Interviewer: The target is an archaeal YprB ribonuclease H-like domain-containing protein: MAARIVVLDIETTSLEADAGILVGVGLMSDAGRGEYLEARRTSEEKSLLSKLVRRLESYDVMVTWNGRGFDIPFLTTRLMKHEIDPRPFLRKPHIDLADAVKNRLRLTFTYLDHVCDFFQIERKKGPMGLDVPHLYVRSLEGDRKASASIREHCLDDLRATRQVFLKLKPLVEQQLEYAQGQA

The starting minibinder has 63 residues: SAEEIVASLSEERLEVLRSFSDVESMKESVAFLADKNKVPGVTKEDVDRVVEIVMEKRRERLQ

The predicted pose of the binder on its target:
Amino acid sequence: MAARIVVLDIETTSLEADAGILVGVGLMSDAGRGEYLEARRTSEEKSLLSKLVRRLESYDVMVTWNGRGFDIPFLTTRLMKHEIDPRPFLRKPHIDLADAVKNRLRLTFTYLDHVCDFFQIERKKGPMGLDVPHLYVRSLEGDRKASASIREHCLDDLRATRQVFLKLKPLVEQQLEYAQGQA
Amino acid sequence: SAEEIVASLSEERLEVLRSFSDVESMKESVAFLADKNKVPGVTKEDVDRVVEIVMEKRRERLQ
Repeated sequence: MAARIVVLDIETTSLEADAGILVGVGLMSDAGRGEYLEARRTSEEKSLLSKLVRRLESYDVMVTWNGRGFDIPFLTTRLMKHEIDPRPFLRKPHIDLADAVKNRLRLTFTYLDHVCDFFQIERKKGPMGLDVPHLYVRSLEGDRKASASIREHCLDDLRATRQVFLKLKPLVEQQLEYAQGQA
Repeated sequence: SAEEIVASLSEERLEVLRSFSDVESMKESVAFLADKNKVPGVTKEDVDRVVEIVMEKRRERLQ
């Protein structure tokens, strides 16, 4: 049977995971059904991570944009900080689409928005570099619009990443076949 | 004053501020919280000083 894929993206207060806090995690199936898991208080980070690990059991392969350089090591660090066994997470097959673009295509730039432009994938308009840390502070003060902005940013990145995955499938077929054999 | 701003912040808010990697974002959040908490007479210098205090505590936490 075909591998069950999940597109994964995280929202955080920092690029460095020892100092940073996980704000939320977005998941989107290959069918395009999106879900956003959030920490409404800083004290919810551990339970959010536990929920993520359990949710990933329903999927055979994680798909990310630059997750080898950011999402995976960030989540691993936070799992270790909270004394959650990271091995089930680390063993899950992973396809980083940014690697595929950098290694298999010859584009002027390889950041997500440029690749989306190249493939004519529509993005919802928003300022570059959404200020997730500040919006999280506003959310903690009761601003539900700030919380919604983080969620919609994450979901838009997931939709775009999923569309890039669909375009790049021929370039990652061997990785998908490996994940399918492990299912 | 910077001391009044810090005194107005819960430990959760200080924890979140210490987690920021971007100084300008932290300054914006400190100013927002000071206003929300009705700290009087807040200047840019006060905000900058609070950011310095938070960054010092962040370095201590990471040692």

Where does it sit?

Designer: Across a target helix running from Pro133 to Glu141, nearby loop residues including Thr13, Ser14 and Ile21, and the target's Arg41 and Thr42. All structures and binding effects here are computed, with no experimental test.

Interviewer: Call the best design so far the parent sequence. How does F20M fare against it?

Designer: Far worse, by prediction. The binder's loop residue Phe20 rests against target Pro133, His134 and Val137. With methionine, no reliable pose emerges, suggesting that a flexible chain cannot replace the ring.

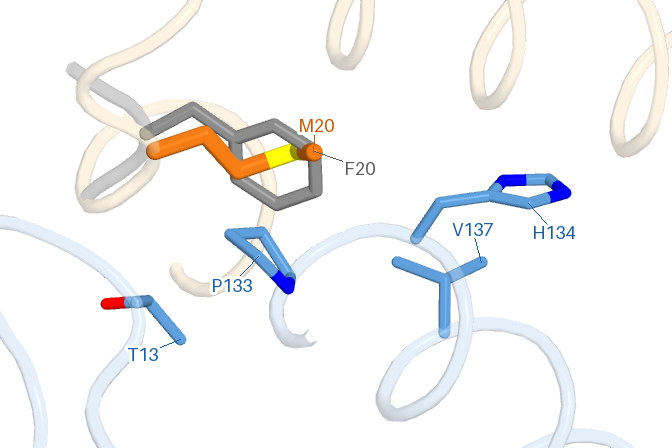
F20M overlaid near target Thr13, Pro133, His134 and Val137, with the old side chain gray, the new orange and target residues blue. Throughout, dashed lines are the polar contacts of just the one model drawn; only those that persist from model to model count as bonds in the text.

Interviewer: Does E12K tend to improve or spoil binding?

Designer: It is predicted to spoil it badly. Glu12, in binder helix 2, forms a salt bridge with target Arg41 and a hydrogen bond to the Thr42 backbone. The mutant has no dependable placement, plausibly because lysine brings positive charge toward that arginine.

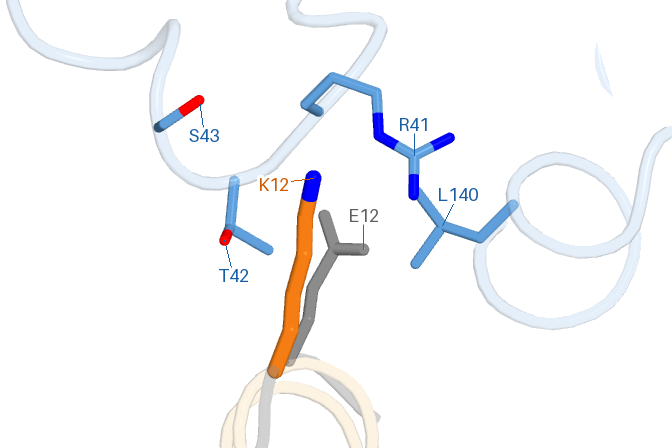
E12K overlaid near target Arg41, Thr42, Ser43 and Leu140.

Interviewer: Does V16R bring stronger binding?

Designer: No, predicted binding weakens. Val16 in binder helix 2 lies against target Tyr136, whereas arginine only grazes target Met128 and Asp131 in a different pose. A long, charged side chain probably fits that nonpolar contact poorly.

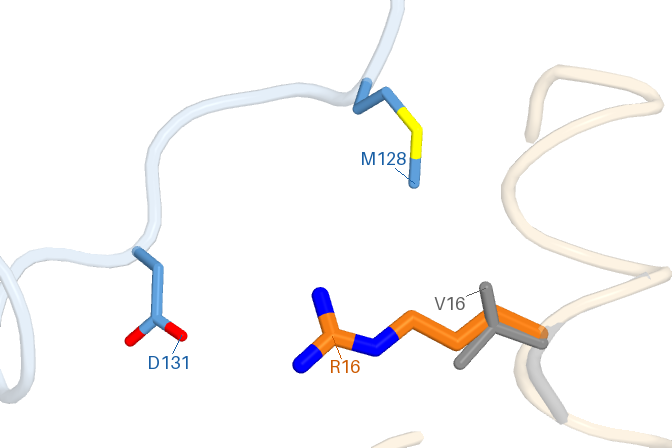
V16R overlaid near target Met128 and Asp131.

Interviewer: Any benefit from F20M, S21D and R61A together?

Designer: None; they are a large predicted liability. The binder sits differently, losing its Phe20 contacts and the contact between its Ser21 and target Ser14. Position 61, in binder helix 4, has no lasting contact either way. F20M could suffice to explain this, given its effect alone.

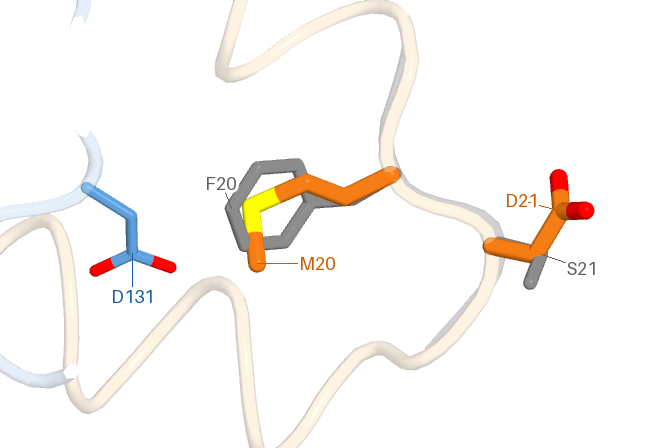
F20M and S21D overlaid near target Asp131.

Interviewer: If the parent sequence acquires V6L, S21D and D22N, which way does binding move?

Designer: Upward, by prediction, so this mutant becomes the parent sequence. The binder's Asp21 still touches target Ser14 and adds hydrogen bonds to it and to the Leu15 backbone. Binder positions 6, in helix 1, and 22, in the loop, make no lasting contact before or after. A carboxylate accepting hydrogen bonds is a plausible explanation, but no mutation is isolated.

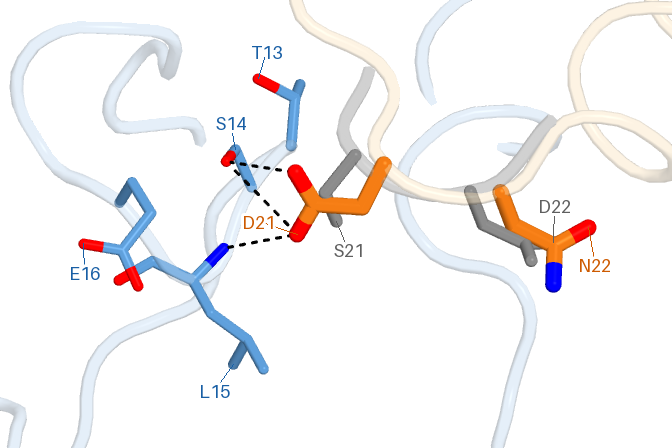
S21D and D22N beside target Thr13, Ser14, Leu15 and Glu16.

Interviewer: How does F20M fare on this parent sequence?

Designer: Far worse in the prediction. The binder's Met20 reaches target Pro133 but loses His134 and Val137. The broad aromatic ring seems better at spanning the patch.

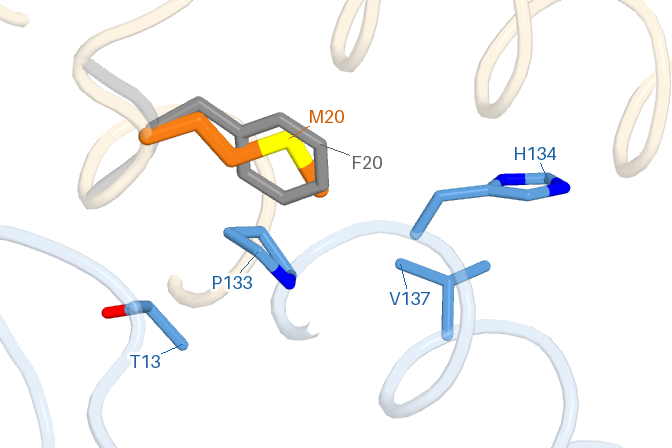
F20M beside target Thr13, Pro133, His134 and Val137.

Interviewer: And does E12K improve or spoil binding here?

Designer: It severely spoils modelled binding. The binder's Glu12 lies against target Thr42 and hydrogen-bonds to its side chain and backbone. Lysine, which cannot accept such bonds, holds no contact, and the pose changes.

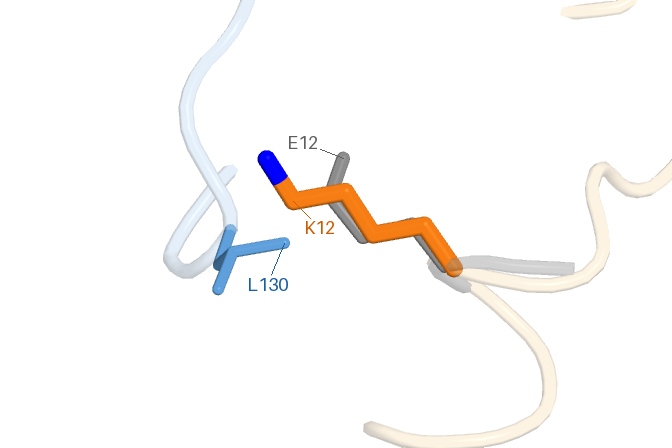
E12K overlaid near target Leu130.

Interviewer: Do E12K, D21S and L62K strengthen binding?

Designer: No, predicted binding weakens greatly. The binder's Lys12 only brushes target Thr42, and its Ser21 touches target Ser14 without either of aspartate's hydrogen bonds. In binder helix 4, Lys62 loses leucine's packing against target Asp18 and Ala19. Binder Val16 also trades target Tyr136 for Leu140. Several losses may contribute.

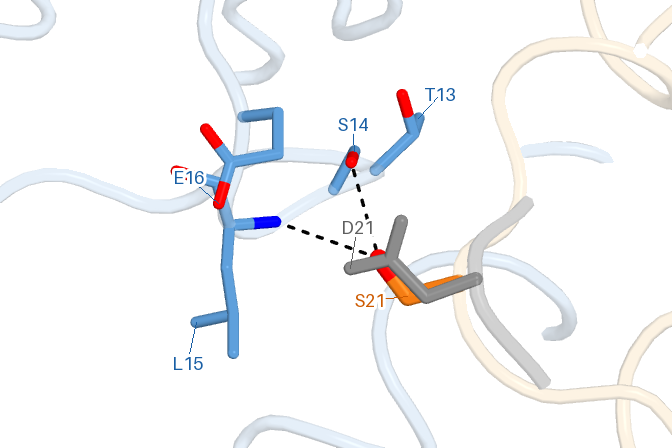
D21S beside target Thr13, Ser14, Leu15 and Glu16.

Interviewer: Any benefit from E12S, E28N and F32L?

Designer: None; a large loss is expected. In binder helix 3, Glu28 touches target His134, while Phe32 covers target His134, Val137, Arg138 and Glu141. The mutant sits differently, with all three mutated positions disengaged. Removing the binder's negative charge near target Asp131 might seem helpful, but any such gain is hidden.

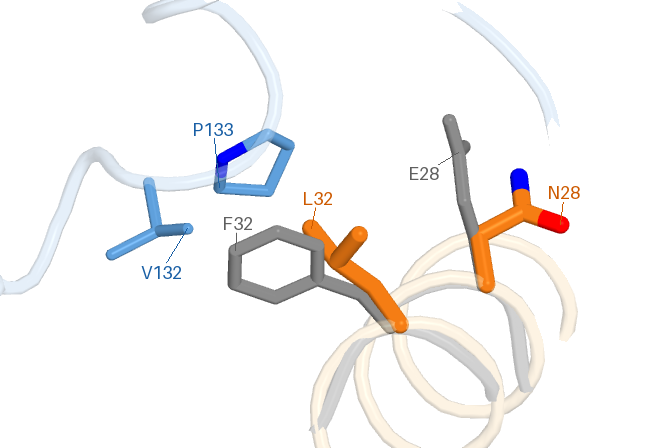
F32L and E28N overlaid near target Val132 and Pro133.

Interviewer: With F32S alone, which way would binding move?

Designer: Sharply downward, by prediction. The binder's Ser32 gives up the target helix and merely skims target Leu15. The pose shifts, costing binder Glu12 a hydrogen bond to target Thr42, and binder Ser29 its contact with target Val137. The ring apparently helps seat the wider interface.

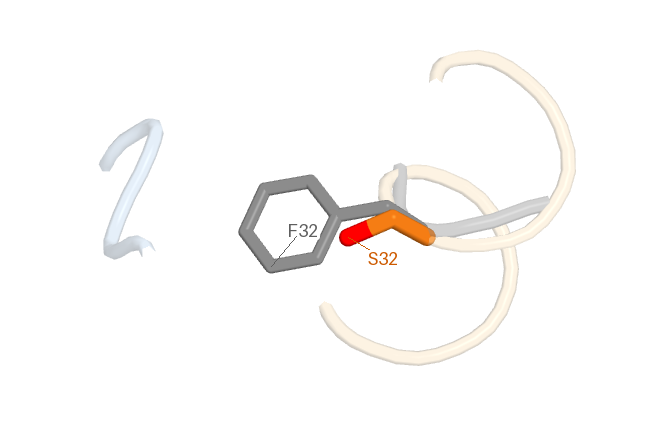
F32S in an overlaid close-up.

Interviewer: How does the mutant with E12S, S19Q and S29N fare?

Designer: Far worse, as modelled. In the parent sequence, Ser19 of helix 2 hydrogen-bonds to target Thr13 and nestles against Gly20 and Ile21. Ser29 of binder helix 3 hydrogen-bonds to target His134. The mutant has no trustworthy pose, perhaps because larger amides crowd these spots, though it also lacks the binder's Glu12.

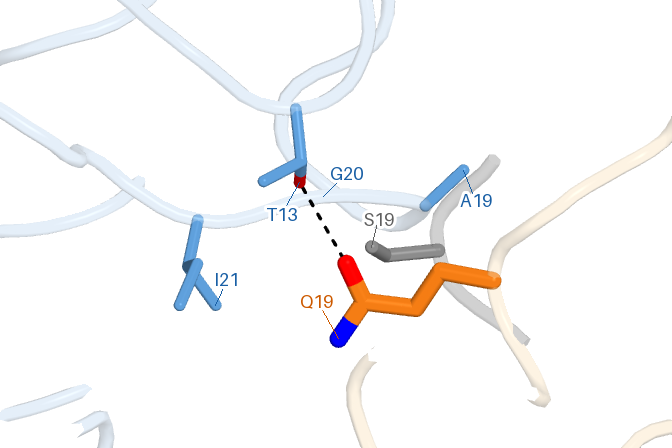
S19Q beside target Thr13, Ala19, Gly20 and Ile21.

Interviewer: Does S29F improve or spoil binding?

Designer: It is expected to spoil it badly. The binder's small Ser29 fits against target His134 and Val137, and with phenylalanine no convincing pose remains. The ring cannot supply serine's hydrogen bond and probably lacks room.

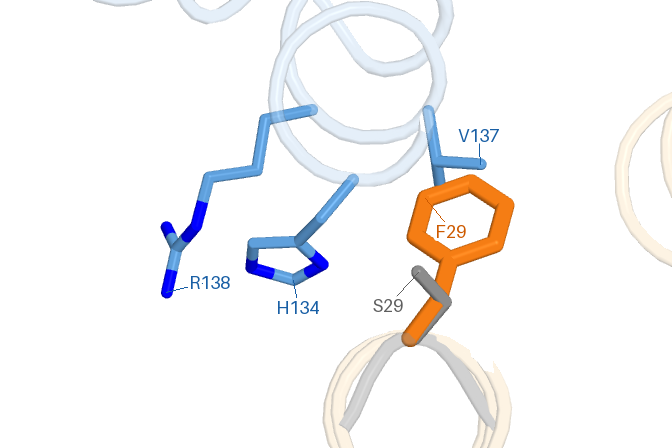
S29F overlaid near target His134, Val137 and Arg138.

Interviewer: Do R13M, D21E and R58E bring stronger binding?

Designer: No, computed binding is much weaker. Arg13 in binder helix 2 forms a salt bridge with target Glu141 and a hydrogen bond to the Leu140 backbone; methionine offers only packing. Binder Glu21 keeps aspartate's contacts, and position 58 in helix 4 remains marginal. The binder's Ser19 and Leu62 also lose contact with target Ile21 and Ala19, respectively. Losing arginine's polar bonds may matter most, but that is not isolated.

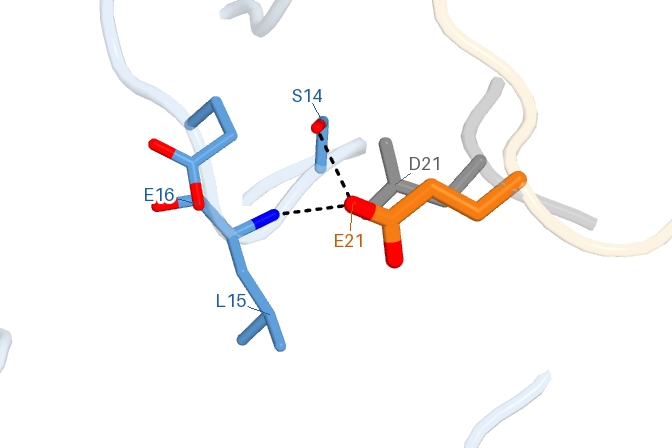
D21E beside target Ser14, Leu15 and Glu16.

Interviewer: Any benefit from F20I?

Designer: None; it is a predicted liability, though milder than methionine. Isoleucine likewise keeps only target Pro133. However, binder Val16 gains contact with target Leu140, and binder Ser19 gains a backbone hydrogen bond with target Thr13, which may soften the loss. Being hydrophobic seems insufficient here.

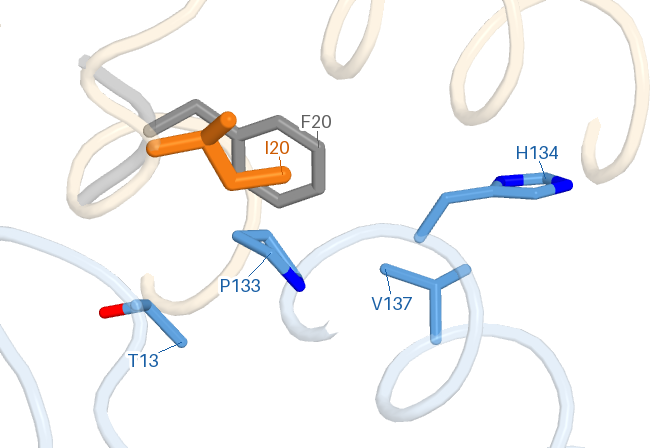
F20I beside target Thr13, Pro133, His134 and Val137.

Interviewer: If the parent sequence acquires K36E, where does binding go?

Designer: Upward, by prediction, and the mutation is kept. Lys36 in binder helix 3 touches target Glu141; glutamate makes no lasting contact, while binder Glu12 gains packing against target Leu140. These contacts do not clearly explain the gain, since a lysine near glutamate would ordinarily look favorable.

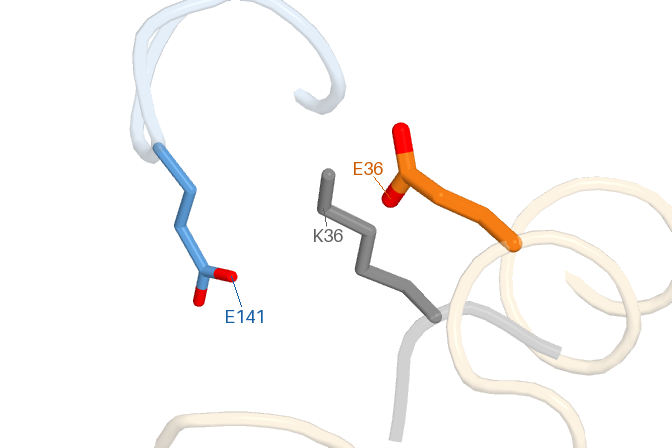
K36E beside target Glu141.

Interviewer: How do E15N, S19N and S29H fare together?

Designer: Far worse, as predicted. The binder's Glu15 in helix 2, Ser19 and Ser29 hydrogen-bond to target Thr42, Thr13 and His134, respectively. The mutant cannot be placed reliably. Shortening one side chain and enlarging two may disrupt that geometry, but their effects cannot be separated.

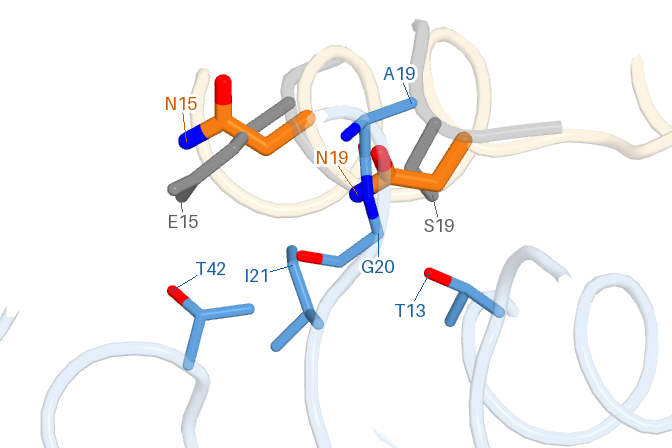
S19N and E15N overlaid near target Thr13, Ala19, Gly20, Ile21 and Thr42.

Interviewer: Which design comes out best overall?

Designer: The one carrying V6L, S21D, D22N and K36E, which has a confidently modelled interface and is predicted to bind far better than the start: SAEEILASLSEERLEVLRSFDNVESMKESVAFLADENKVPGVTKEDVDRVVEIVMEKRRERLQ

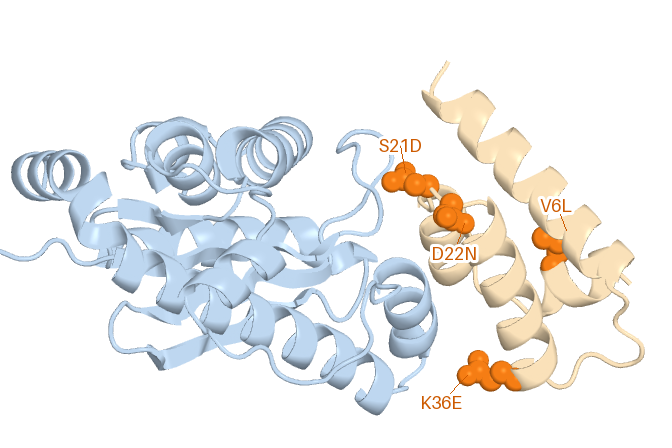
The final complex, with the target pale blue, the binder pale orange and side chains that differ from the start as orange spheres.

Interviewer: What does this target want from a binder?

Designer: The predictions favor aromatic rings at binder positions 20 and 32 against the target helix, a compact nonpolar residue at 16, and glutamate at 12 facing target Arg41 and Thr42. They also favor a small hydrogen-bonding serine at binder position 29, and glutamate over lysine at 36.

With evidence only from combined mutations, they lean toward the binder's Asp21 for target Ser14 and Leu15, and toward keeping its Arg13, Glu15 and Ser19 for their polar bonds. They disfavor reversing the charge at binder position 12, putting arginine at 16, adding bulk at 29, or trading either ring for the nonaromatic side chains tried.